# Varying a minibinder against UPF0311 protein ASR47_100672

The target is UPF0311 protein ASR47_100672 from Burkholderiales.

Target sequence: MIATKHLFDLTLRLGALVSLGPLAVGERRVAGIDGGILEGPQLRGQLLSGSDTQLLRADGVLEIDAAYVVRLEHGELLRIVNQGYRHGPAEVMARLASGEAVAPSEYFFRTVMRFETSAPALAWLNGAIAVAQAERQGGSVVLHAWQVL

Starting minibinder: NDEDLDKDDEEDRKFFEKFFEKDMKRAAKKAKKGGGGESEAELLGRLKKRKKNFEEVFEDFLKAKRRRKRRDQ

The predicted pose of the binder on its target:
Amino acid sequence: MIATKHLFDLTLRLGALVSLGPLAVGERRVAGIDGGILEGPQLRGQLLSGSDTQLLRADGVLEIDAAYVVRLEHGELLRIVNQGYRHGPAEVMARLASGEAVAPSEYFFRTVMRFETSAPALAWLNGAIAVAQAERQGGSVVLHAWQVL
Amino acid sequence: NDEDLDKDDEEDRKFFEKFFEKDMKRAAKKAKKGGGGESEAELLGRLKKRKKNFEEVFEDFLKAKRRRKRRDQ
Repeated sequence: MIATKHLFDLTLRLGALVSLGPLAVGERRVAGIDGGILEGPQLRGQLLSGSDTQLLRADGVLEIDAAYVVRLEHGELLRIVNQGYRHGPAEVMARLASGEAVAPSEYFFRTVMRFETSAPALAWLNGAIAVAQAERQGGSVVLHAWQVL
Repeated sequence: NDEDLDKDDEEDRKFFEKFFEKDMKRAAKKAKKGGGGESEAELLGRLKKRKKNFEEVFEDFLKAKRRRKRRDQ
């Protein structure tokens, strides 16, 4: 049994989506991130920068490949690498694209996170792995991150 | 209850607005010191966009936090 502990929630306001068009591997697109708030039991902060270099595969799976830099409440800088998948029935994905509210249980959106920081008080994050349950909420994505213990 | 949620929202607002104001000051100071050809009007437009983005993400954060609290009840 793998134990987990709540690490933080990360709310990310999505920005412009720039598509490179179809490639042999699928549609490469880069999602900008216009802002973000990180909040959890031990961590609070705001997004300084981030983007998601997505790949929309021919089978309908969206591959997430994102990196964020967050400033935490005591000035610490934290880099987050977030990689995973979003997929679901085509009609559900169309509803998400139209901006319709869709329950998170209707689709799959899961990622794995790794961390980098030079802050001494947060050095334990450099060897941590988290899994995230993600959901679309309007123009934002919410990532519920759980540290793997 | 709604009164407890309003207090939590106000505490979060005070914290994150103060934090955002510090980041805005850092961005403005860095732009002036850098001297990188950006006009005052361009800087003000960029800072105004940052403030709009913060307000939007903060509202989404509050909605998400309220939904999580209701699921836990």

All structures and binding outcomes here are computed predictions, not measurements.

## F20R

The binder's F20, in helix 1, only grazes the target's Q46. When F20R is introduced into the starting design, predicted binding declines sharply. Arginine makes the same marginal contact, so the interface does not explain the loss.

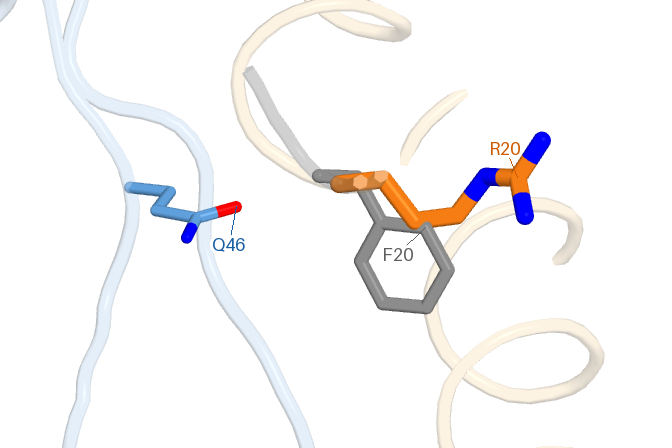
F20R beside the target's Q46, with the old side chain gray, the new one orange and target residues blue. Dashes in these pictures mark polar contacts in a single prediction; some don't hold up in repeat predictions, and the text doesn't count them.

## F15R

The binder's F15, also in helix 1, rests against the target's R44 and E73. The predicted effect of F15R on binding, judged against the starting design, is a reduction. Arginine loses E73 and brings a positive charge close to R44, either of which may contribute.

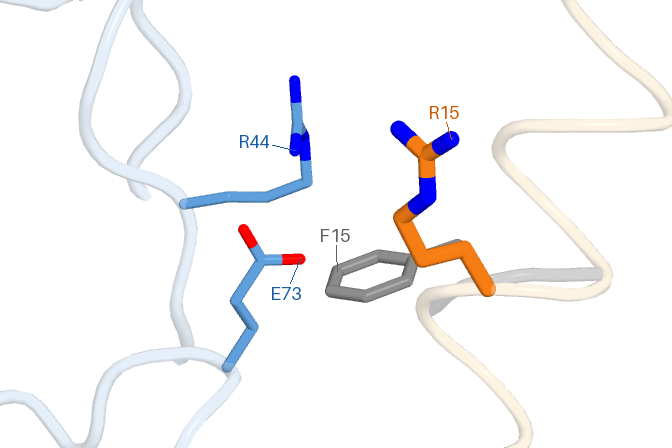
F15R with the target's R44 and E73.

## E56Q, F61Q and K65H

In the binder's helix 2, E56 forms a salt bridge with the target's R13, F61 covers T11, I37 and E39, and K65 brushes E39. This variant is predicted to perform far worse than the starting design.

Q56 still touches R13 but has no charge to pair with it. Q61 hydrogen-bonds to T11 and keeps I37 but loses E39, and H65 makes no lasting contact. Losing a salt bridge and an aromatic ring together probably outweighs the new polar contacts.

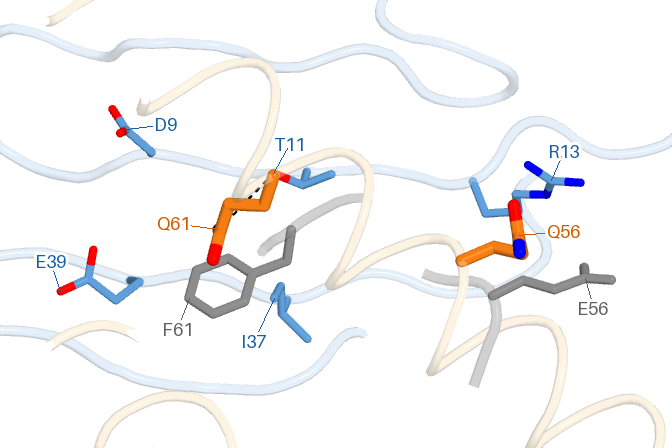
F61Q and E56Q with the target's T11, R13, I37 and E39.

## R67K

The binder's R67 forms a salt bridge with the target's E135 and a hydrogen bond with Q137. Built from the starting design, the R67K variant is predicted to bind neither more nor less strongly. Lysine keeps the salt bridge and drops the hydrogen bond, suggesting that the latter is dispensable. The substitution is not kept.

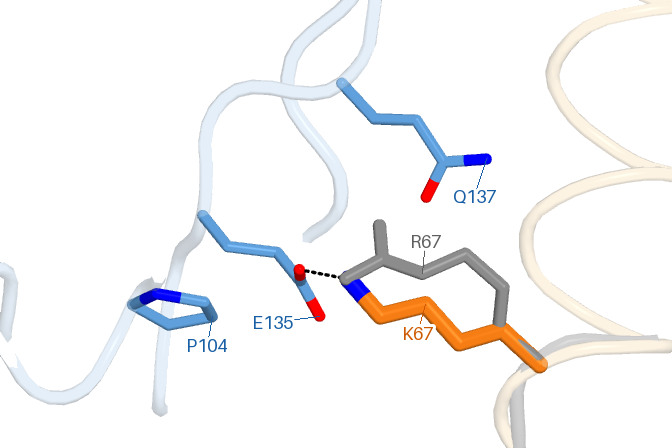
R67K with the target's E135 and Q137.

## D60S, F61W and K63H

The binder's D60 pairs with the target's R13 and hydrogen-bonds to Q137 and S140. F61 lies over T11, I37 and E39, while K63 skims Q137. When these substitutions enter the starting design, predicted binding falls steeply. The variant cannot be placed reliably on the target, so there are no new contacts to interpret. Tryptophan may be too bulky at 61, but its effect is not isolated.

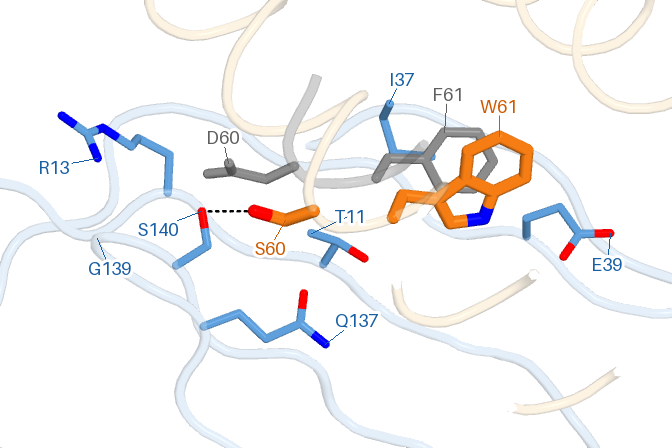
D60S and F61W with the target's T11, R13, I37, E39, Q137 and S140.

## F19M

The binder's F19, in helix 1, sits against the target's G45, Q46, R71, L72 and E73. The computed effect of F19M on binding, judged against the starting design, is an improvement.

Methionine keeps all these neighbors except R71. Its flexible, unbranched side chain may follow this surface more comfortably than a rigid ring while staying nonpolar. F19M is carried forward, and this variant becomes the best design so far.

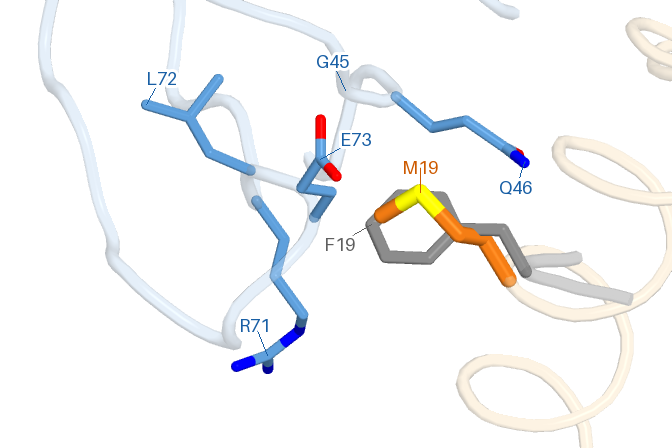
F19M with the target's G45, Q46, R71, L72 and E73.

## F16W, D23E and V57I

The binder's F16 contacts the target's I37, E39, G45 and Q46, with a backbone hydrogen bond to Q46. D23 pairs with R71, and V57 nestles against T11, R13 and the G35–I37 stretch of strand. This variant is predicted to perform on par with the best design so far.

W16 reaches R44 but lacks the backbone bond, E23 retains the salt bridge, and I57 loses T11. These conservative substitutions may be individually harmless or may offset one another. The variant is set aside.

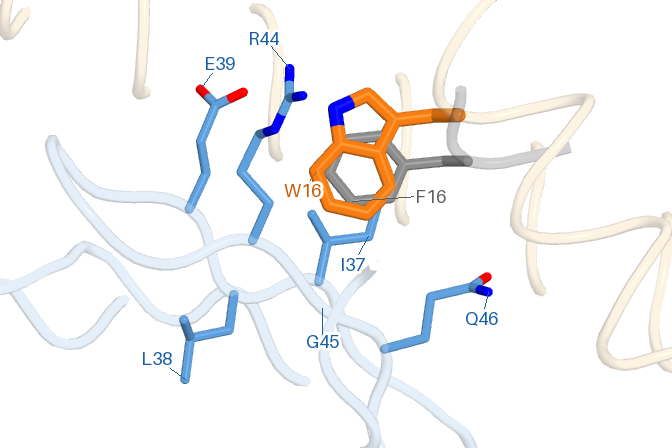
F16W with the target's I37, E39, R44, G45 and Q46.

## F16Y, F54S, F58A and F61H

The binder's F16, F58 and F61 all meet the target's I37, and F54 lightly touches Q46. Built from the best design so far, this variant is the weaker predicted binder.

Y16 hydrogen-bonds to E39 but gives up G45 and Q46. S54 stays peripheral, A58 hardly reaches I37, and H61 hydrogen-bonds to T11 and E39. The binder's D23 also loses its salt bridge. The new hydrogen bonds seem not to repay this and the thinner nonpolar cover around I37.

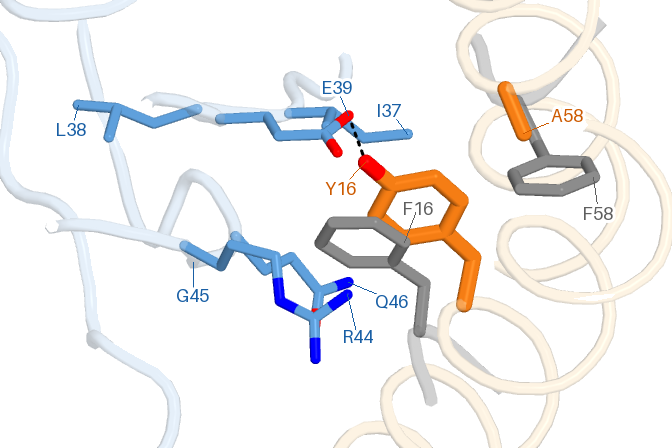
F16Y and F58A with the target's I37, E39, G45 and Q46.

## F15Y, V57A and R67K

The binder's F15 leans on the target's R44 and E73, V57 fits against T11, R13 and G35–I37, and R67 hydrogen-bonds to Q137. When these substitutions are introduced into the best design so far, predicted binding drops heavily.

Y15 adds a hydrogen bond to E73 and K67 pairs with E135, but A57 scarcely reaches any of valine's partners. Glycines have no side chain, so the binder must supply the bulk over G35 and G36. A gap there is a plausible cause, though V57A is not tested alone.

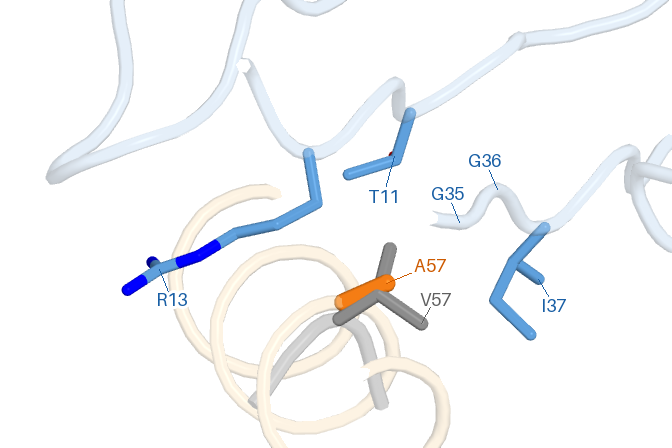
V57A with the target's T11, R13, G35, G36 and I37.

## F15Y, F20Y and R26L

In the binder's helix 1, F15 touches the target's R44 and E73, F20 grazes Q46, and R26 lies against the like-charged R71. The predicted effect of these substitutions, judged against the best design so far, is a large reduction in binding.

Both tyrosines keep the old contacts, L26 draws away from R71, and the binder's M19 loses L72 and E73. Helix 1 may sit less snugly, but the contacts hardly account for so large a loss.

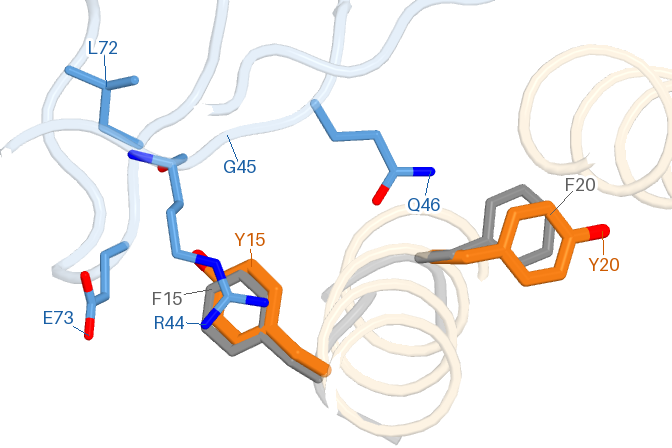
F15Y and F20Y with the target's R44, Q46 and E73.

## V57Q, K63L and R68N

The binder's V57 spans the target's T11, R13 and G35–I37, K63 brushes Q137, and R68 forms salt bridges with D9 and E39. This variant is predicted to perform far worse than the best design so far.

Q57 hydrogen-bonds to the backbone of G36 but loses T11, R13 and I37. L63 remains marginal, and N68 makes neither salt bridge. Poorer nonpolar packing at 57 and the missing charge at 68 may both matter.

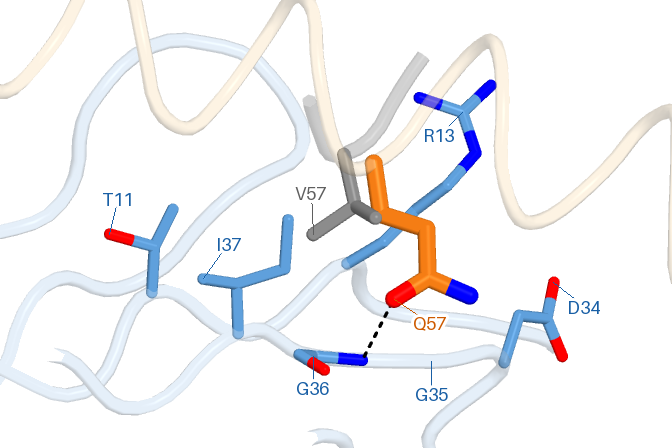
V57Q with the target's T11, R13, G35, G36 and I37.

## F15R again

The binder's F15 still rests on the target's R44 and E73, but this time F15R is built into the design carrying M19. The variant is predicted to be neither a stronger nor a weaker binder than the best design so far, and is not kept.

Arginine again loses E73 and sits near the positive R44. The same contact changes accompanied a loss earlier, so any penalty appears to depend on the surrounding binder residues.

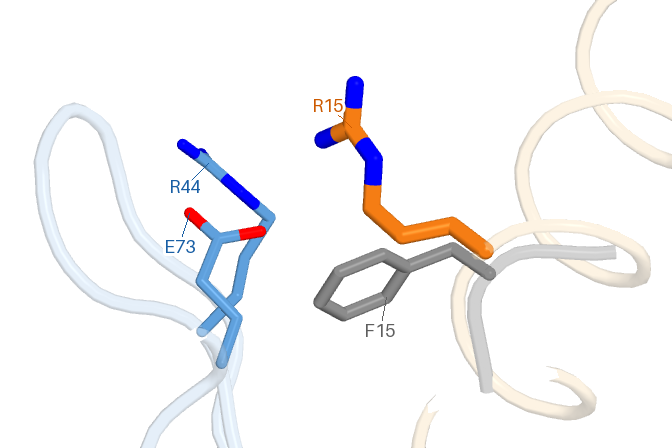
F15R with the target's R44 and E73.

## F16V, F61H and R68Y

The binder's F16 stretches from the target's I37 and E39 to G45 and Q46, F61 covers T11, I37 and E39, and R68 pairs with D9 and E39. When the three substitutions enter the best design so far, predicted binding declines.

V16 retains only I37, while H61 hydrogen-bonds to T11 but loses I37. Y68 finds Q133, H144 and W146 in place of the acids. These new contacts apparently cannot offset reduced packing and lost salt bridges, including that of the binder's D23.

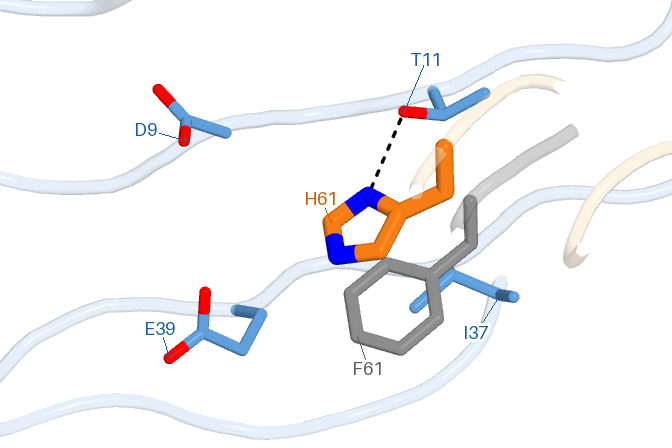
F61H with the target's T11, I37 and E39.

## F15K, F20N, R26Q and F54N

The binder's F15 contacts the target's R44 and E73, R26 lies beside R71, and F20 and F54 only skim Q46. The computed effect of these substitutions on binding, relative to the best design so far, is a large reduction.

K15 loses E73 and places a positive charge near R44, Q26 stays against R71, and both asparagines remain marginal. Replacing three phenylalanines with polar residues may weaken the packing between the binder's own helices, which target contacts would not reveal.

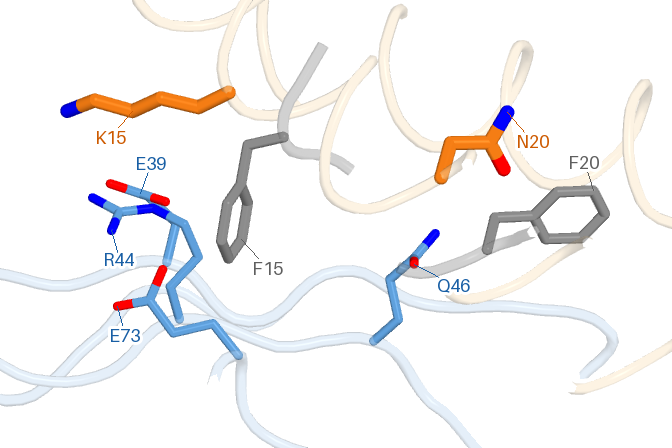
F15K and F20N with the target's R44, Q46 and E73.

## F16W, F20H, D23E and R68K

The binder's F16 lies across the target's I37, E39, G45 and Q46, and F20 grazes Q46. D23 pairs with R71, and R68 with D9 and E39. This variant is predicted to perform better than the best design so far, and all four substitutions are carried forward.

W16 extends to R44, H20 remains peripheral, E23 keeps R71, and K68 pairs with D9 alone. The broader tryptophan ring may help, but F16W and D23E gave no net gain alongside V57I, so no single substitution can take the credit.

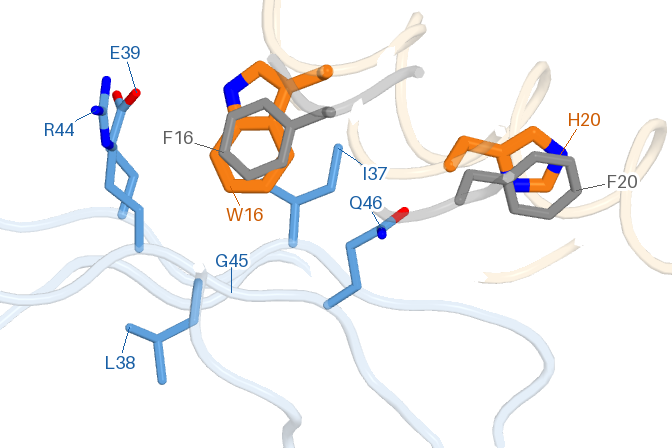
F16W and F20H with the target's I37, E39, R44, G45 and Q46.

## E55K, D60V and A64V

In the binder's helix 2, E55 has no lasting target contact. D60 pairs with the target's R13, touches Q137 and hydrogen-bonds to G139 and S140, while A64 touches Q137. Built from the best design so far, this variant is the stronger predicted binder, and all three substitutions are kept.

K55 stays clear of the target. V60 trades the polar bonds for packing against T11, Q137 and S140, V64 reaches V142, and the binder's N53 now hydrogen-bonds to R13. The valines may fill this surface without the cost of stripping water from an aspartate, though the three substitutions are not tested separately.

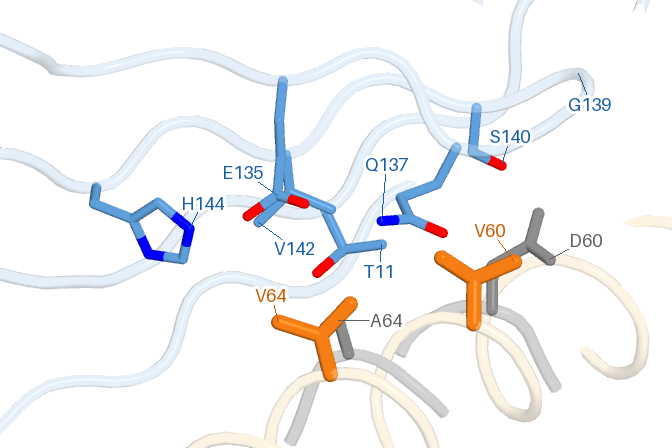
D60V and A64V with the target's T11, Q137, S140 and V142.

## What this target wants from a binder

The best design overall carries F16W, F19M, F20H, D23E, E55K, D60V, A64V and R68K. It is predicted to bind far better than the starting design, with a confidently modelled interface.

Final minibinder: NDEDLDKDDEEDRKFWEKMHEKEMKRAAKKAKKGGGGESEAELLGRLKKRKKNFKEVFEVFLKVKRRKKRRDQ

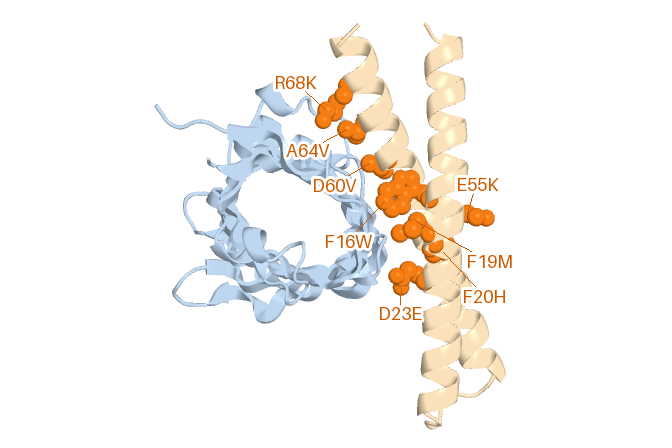
The final complex, with the target pale blue, the binder pale orange and side chains that differ from the start as orange spheres.

The predictions favor a nonpolar center over the target's strands. In helix 1, that means a large aromatic at binder position 16, spanning the target's I37 to Q46, and methionine at 19, the only substitution that improves predicted binding when tested alone. In helix 2, they favor a branched nonpolar residue at 57 over the target's G35 and G36, phenylalanines at 58 and 61 against I37, and valines at 60 and 64 toward T11, Q137 and V142.

Around this center, the favored designs keep complementary charges: acids at binder positions 23 and 56 for the target's R71 and R13, and bases at 67 and 68 for E135 and D9.

The predictions disfavor variants that shrink binder residues 16, 57 or 58, make 57 or 61 polar, or remove the charge at 56 or 68, although this evidence comes from combined substitutions. Extra hydrogen bonds do not rescue those variants. Arginine at 15 offers no predicted gain, and arginine at 20 is strongly disfavored even though that position hardly meets the target.